Side-chain changes in a minibinder against an MSP domain

The site on this MSP domain-containing protein from Spirurina is built mostly from β-strands, with nonpolar side chains lying among lysines, arginines and exposed backbone groups. A binder has to cover the nonpolar surface while giving the polar groups either a partner or access to water. The structures and binding outcomes described here all come from a structure prediction model, and none is measured.

Target sequence: MKKRKMLTVQPRAVQIHASGGTNVHKLVNTSMARLAFKIKSTNNNEYRFKPIYGFIEPQSIHPIVIRKLPGEIREDTFIIQYAEVTADCTDPKAPFKIDALQGEIIVYAHSV

Starting minibinder, 89 residues: DNNPFDEGYEPSSKEWTEYMVSLYKKVRDRVENQGMSPGDALLEVVKETGELEDFKKWNKDEDEIKKFGKQFYKVMKEVKKLVDKLENQ

Predicted structure:
Amino acid sequence: MKKRKMLTVQPRAVQIHASGGTNVHKLVNTSMARLAFKIKSTNNNEYRFKPIYGFIEPQSIHPIVIRKLPGEIREDTFIIQYAEVTADCTDPKAPFKIDALQGEIIVYAHSV
Amino acid sequence: DNNPFDEGYEPSSKEWTEYMVSLYKKVRDRVENQGMSPGDALLEVVKETGELEDFKKWNKDEDEIKKFGKQFYKVMKEVKKLVDKLENQ
């Protein structure tokens, strides 16, 4: 089943030196819905995100920063989950506690 | 310090965006009015704000902060353009 795309990340690919570094990406909400998001990683020991949770208003952009800690050269994945929320929602974690996802973005990370 | 790059501080998305826009405005001023590169401008700004050591926790040295500054400037230019568009509605 194809889900309607409401959120994208740009750049889609993450490439950071294995000795450590940071990338700046933007989350782009192309929908007319207010979204909450959550960022997950297969390798939480070597990656950090700011912010991990948040809101993105309709037709808006939200900057995120991805940090790679020193580690081995490897490939990892991030998952950016998102859910529609109302204008008066104050807790961006709420949809993810009840598994009310609208979709996910899979991002591939390559350390070099 | 209680800046968003401090590992002990987890900002809301609003706080993060407000911080990033504020930082961008300071960087842009130096780029546009002093002809500095975005990397040099960011490094100068974080030194002036006293945030250099917090930025070094995320970026191993000043050269990496300059590389971050280039990416930062590119992304935040688009963010600021959108923020300005929304404020005119």

Each variant is compared with the parent sequence, meaning the highest-ranked design at that point. Target residues are always labelled as such, and all others belong to the binder.

T17V, in helix 1, is predicted to improve binding. Threonine hydrogen-bonds to target H62, whereas valine rests against that residue and S13 picks up a hydrogen bond to it. A similarly sized nonpolar group may suit this spot because a neighbour can satisfy the histidine. T17V enters the parent sequence.

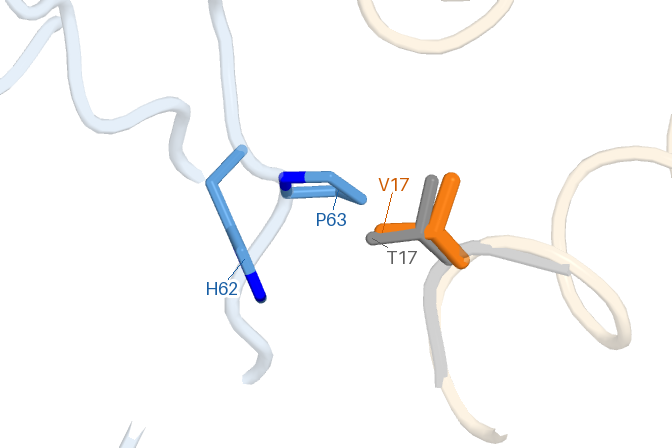
T17V, with the old side chain in gray, the new one in orange, and target H62 and P63 in blue. The close-ups each come from a single predicted structure, whose polar contacts are dashed; a bond that most other predictions lack is treated as absent in the text.

V75F, in helix 4, is predicted to weaken binding greatly. Valine sits against target V24, but with phenylalanine the binder cannot be placed reliably. The rigid ring may be too large for the space between helix and strand. Valine stays.

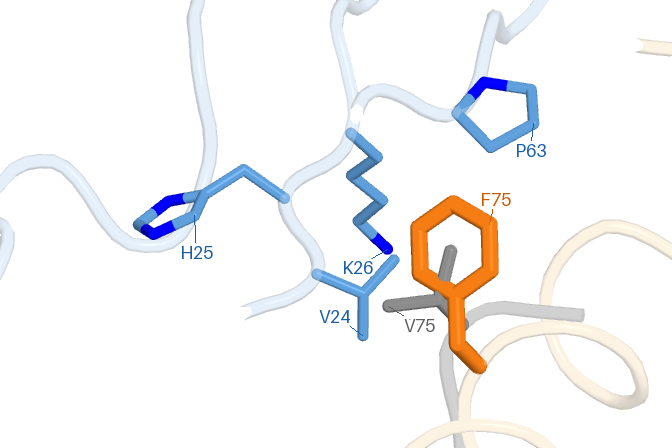
V75F beside target V24, H25, K26 and P63.

With E64D, in helix 4, predicted binding is essentially unchanged. Glutamate only grazes target G20 and G21, and the shorter aspartate has no consistent contact, so there seems to be little to lose. The change is not kept.

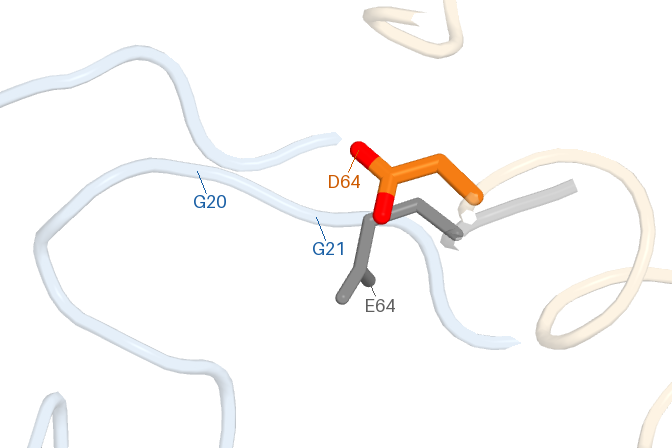
E64D near target G20 and G21.

F72W, also in helix 4, ranks lower. Either ring makes only marginal contact with target V24, while elsewhere E7 loses its salt bridge to target R67. The local contacts do not explain the drop, and phenylalanine remains.

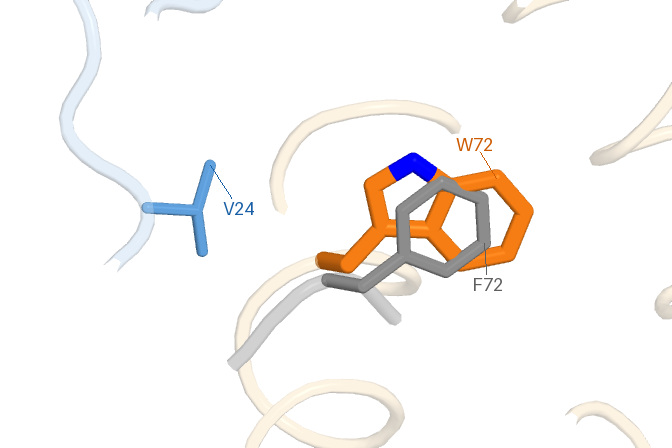
F72W next to target V24.

L82A, late in helix 4, is predicted to strengthen binding greatly. Leucine lies against target S60 and I61, and alanine keeps only the latter contact. Meanwhile V17 reaches target P63, and V75 reaches target H25 and K26. Removing the branched leucine may let the helices settle more favorably on the strands. L82A joins T17V in the parent sequence.

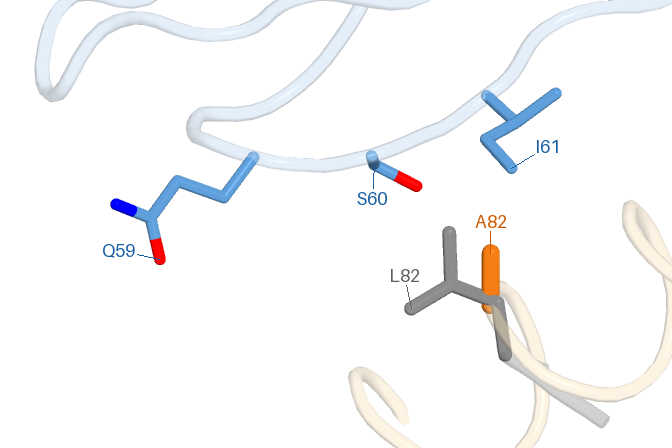
L82A with target Q59, S60 and I61.

N59Y, in the loop before helix 4, is predicted to impair binding. A hydrogen bond to target T22 gives way to packing against it, and V75 loses contact with target H25 and K26. The bulky ring may shift the following helix. The variant is set aside.

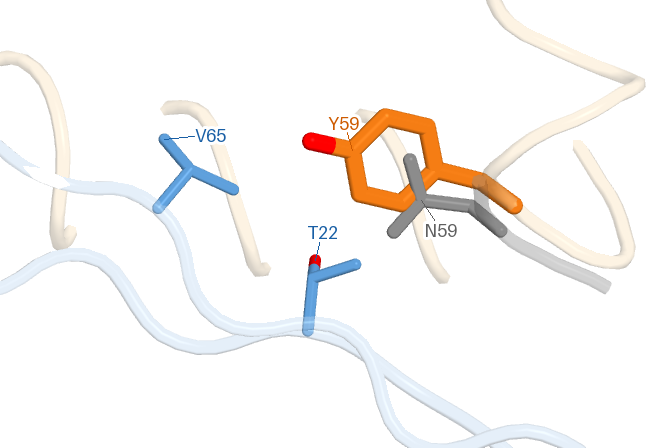
N59Y with target T22 and V65.

W16F, in helix 1, ranks higher. In the parent sequence, tryptophan touches target K50, P51 and V65. Phenylalanine retains these and adds target P63 and I64, although M20 no longer packs against target P63, nor Q71 against target V24. The smaller ring plausibly fits this largely nonpolar patch more closely. W16F is carried forward.

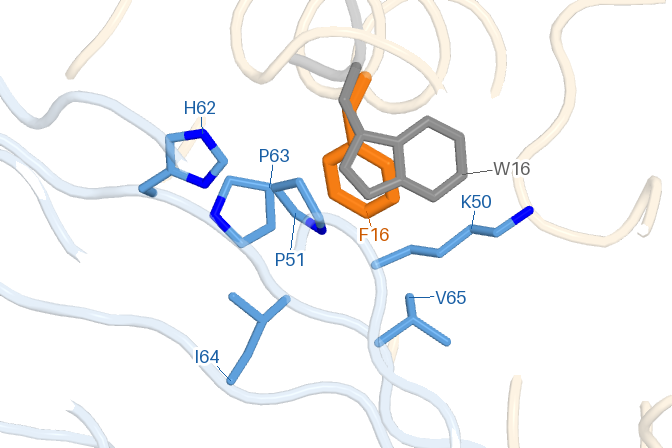
W16F among target K50, P51, P63, I64 and V65.

With V79N, in helix 4, predicted binding is sharply reduced. Valine contacts target P63, whereas asparagine meets target I61. V17 also loses target P63, and F68 and Q71 lose packing against target T22 and N23, respectively. An amide is probably a poor match for nonpolar neighbours that cannot replace its hydrogen bonds to water. Valine is retained.

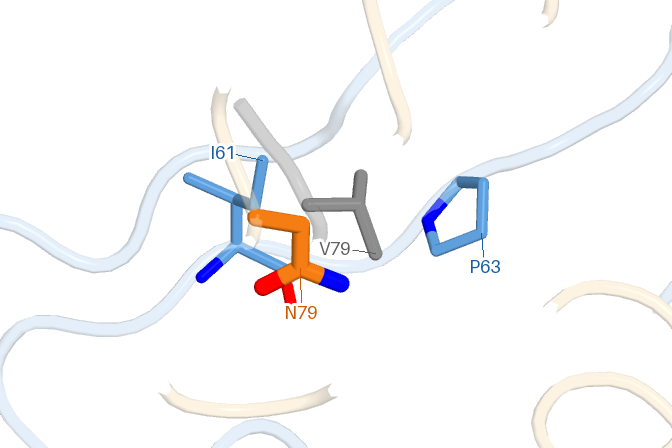
V79N beside target I61 and P63.

N59V ranks about level with the parent sequence. This loop position trades its hydrogen bond to target T22 for packing, while W58 gains a backbone hydrogen bond to that threonine and contacts with target R48 and F49. The neighbour may compensate for the lost bond. Asparagine stays.

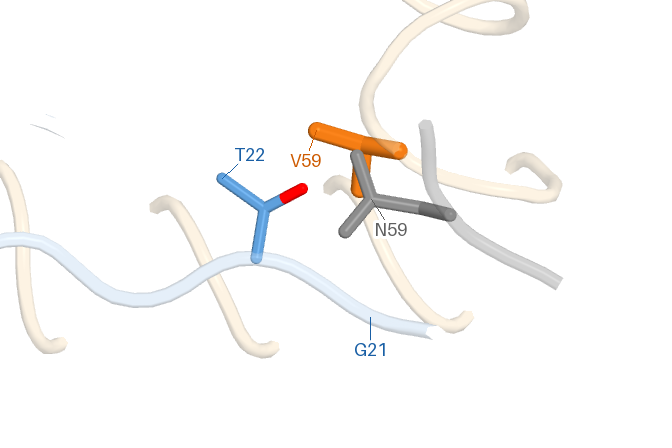
N59V near target G21 and T22.

V79L is predicted to impair binding severely. Leucine keeps valine's contact with target P63 and adds target I61, but distant contacts rearrange: the P4 backbone hydrogen bond moves from target K50 to target R67, and K57 loses its own to that arginine. Together with V79N, this suggests that the position needs valine's compact shape as well as its nonpolar character. The change is dropped.

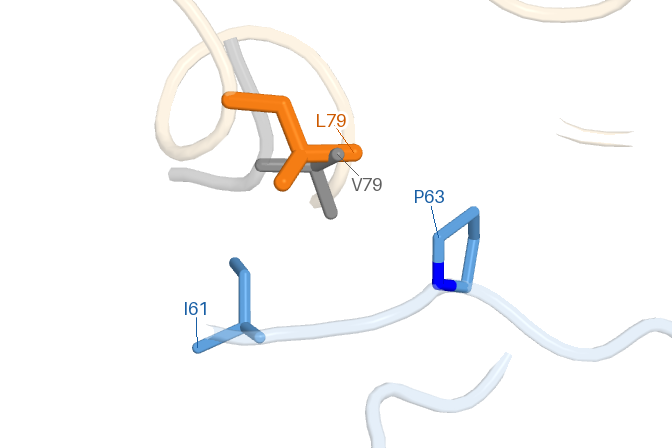
V79L with target I61 and P63.

F72N ranks far lower. Where phenylalanine only brushes target V24, asparagine touches it and hydrogen-bonds to its backbone. However, F68 loses target V65, and V75 loses target H25 and K26. Since tryptophan also ranks lower, phenylalanine may have the right bulk to position helix 4, a role that a new hydrogen bond cannot replace. F72 remains.

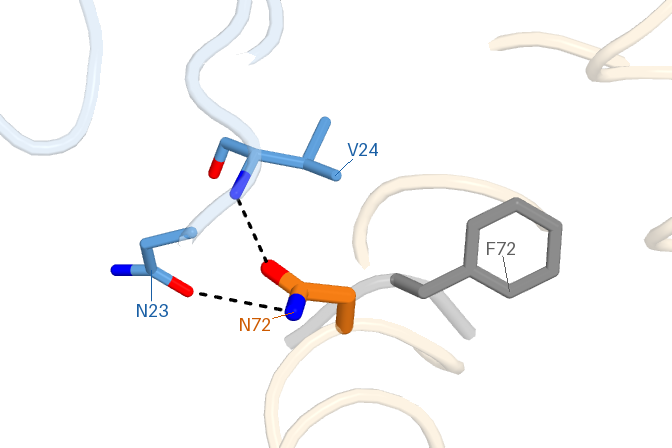
F72N next to target N23 and V24.

S13I, in helix 1, is predicted to weaken binding greatly. Serine nestles against target G54 and H62, hydrogen-bonding to that histidine and to the backbone of target F55. The isoleucine variant yields no dependable binding geometry, probably because it removes the hydroxyl and adds bulk at a close approach. Serine is kept.

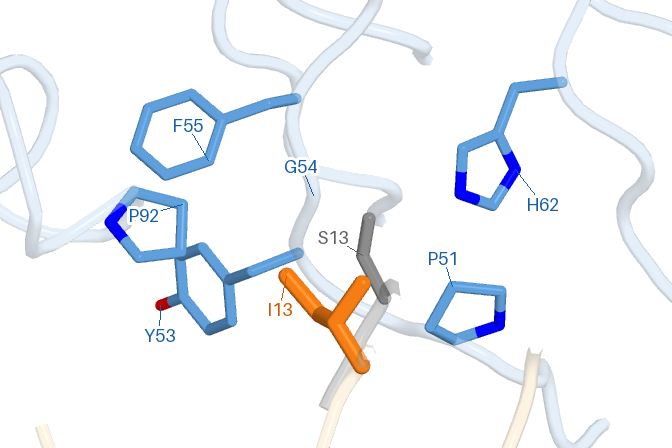
S13I, with the variant overlaid on the parent sequence's pose, near target G54, F55 and H62.

K57F, in helix 3, leaves predicted binding about the same. Lysine's backbone hydrogen bond to target R67 is replaced by packing against target G20, R67, L69 and P70, while W58 loses contact with target K50 and R67. Gains and losses appear to cancel, and the change is not adopted.

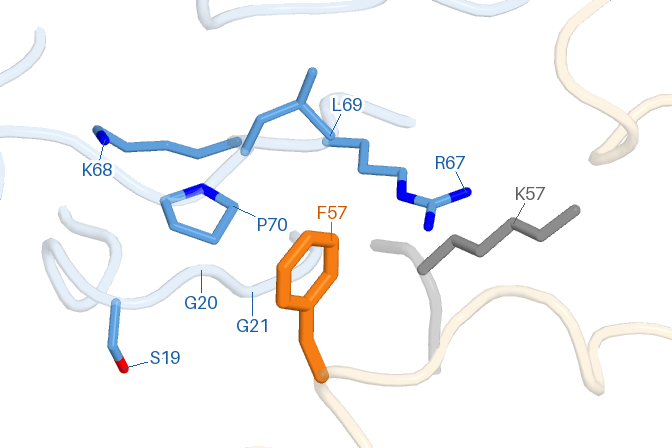
K57F, with the old binder overlaid on the new pose, near target G20, R67, L69 and P70.

V17F, in helix 1, ranks far lower. Phenylalanine lies against target H62 and P63 just as valine does. Nearby, P11, F16 and M20 gain contacts, but in helix 4, Q71 loses target N23 and L86 loses target E57. The ring, much larger than valine or threonine, may tilt the binder on the strands. Valine remains in the parent sequence.

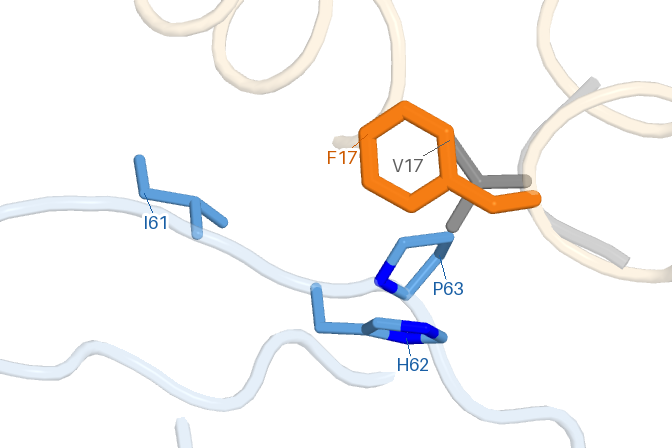
V17F beside target I61, H62 and P63.

With E7D, in the N-terminal loop, predicted binding is effectively unchanged. Both acids form a salt bridge with target R67, so the flexible loop and arginine can presumably absorb the difference in length. Glutamate stays.

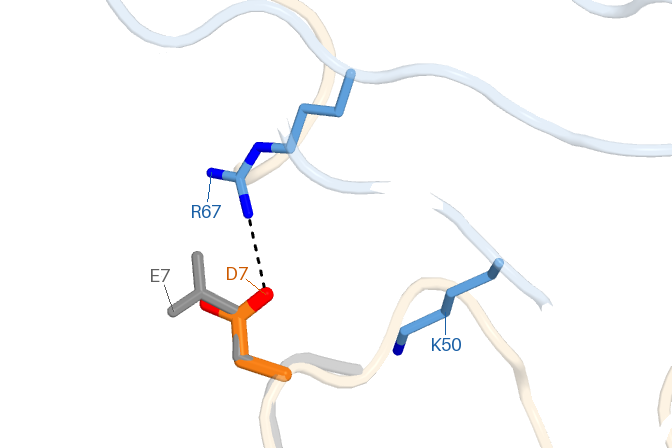
E7D with target K50 and R67.

A82M ranks about the same as the parent sequence. Methionine adds target S60 to alanine's contact with target I61. Elsewhere, F5 engages target R67 as E7 and K57 lose their bonds to it. Size alone therefore seems not to explain leucine's disadvantage here, and an unbranched, flexible chain may adapt where leucine cannot. Alanine is retained.

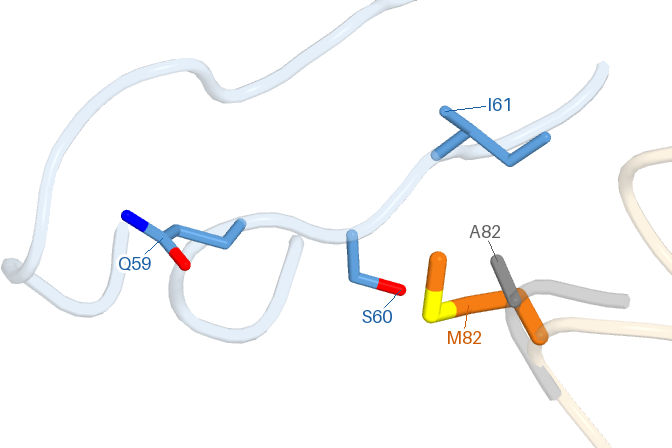
A82M beside target Q59, S60 and I61.

V75I is predicted to improve binding. Isoleucine keeps valine's contacts with target V24 and K26 but gives up target H25. Farther away, F5 gains target R67 and W58 moves from target T22 toward target R48 and L69, while E7 and K57 lose their bonds to target R67. One extra carbon may fill space that cannot hold phenylalanine, though the distant shifts could also contribute. V75I is kept.

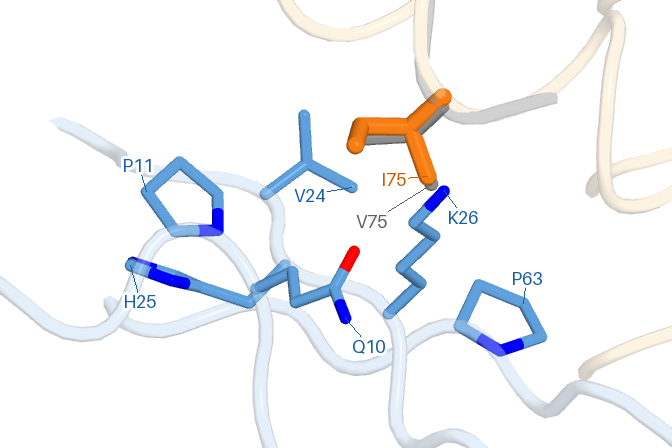
V75I among target V24, H25, K26 and P63.

The best design overall is W16F/T17V/V75I/L82A. It ranks far higher than the starting sequence, and its interface is predicted with confidence.

Final sequence: DNNPFDEGYEPSSKEFVEYMVSLYKKVRDRVENQGMSPGDALLEVVKETGELEDFKKWNKDEDEIKKFGKQFYKIMKEVKKAVDKLENQ

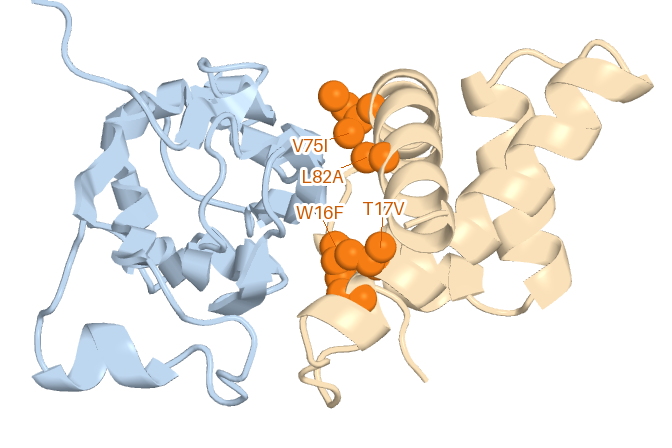
The final complex, with the target in pale blue, the binder in pale orange, and side chains that differ from the start as orange spheres.

Against this target, the predictions favor a closely fitted nonpolar face on helices 1 and 4. F16, V17, M20, M76 and V79 gather around target P63, while F68 and I75 cover target V24. The preferred side chains are phenylalanine at 16, valine at 17 and 79, isoleucine at 75, and alanine or methionine at 82. Phenylalanine is also favored at 72, despite scarcely meeting the target.

Polar contacts frame that face in the model. S13, N59 and Q71 hydrogen-bond to the target backbone, the backbones of D6 and Y9 engage target K50, and E78 pairs with target K26. W58 adds packing around target R67. Positions 7, 57 and 64 tolerate the changes tried, and 59 accepts valine. The predictions argue against aromatic rings at 17, 59 and 75, leucine at 79 and 82, asparagine at 72 and 79, tryptophan at 16 and 72, and replacing the small, hydrogen-bonding serine at 13 with a bulky nonpolar group.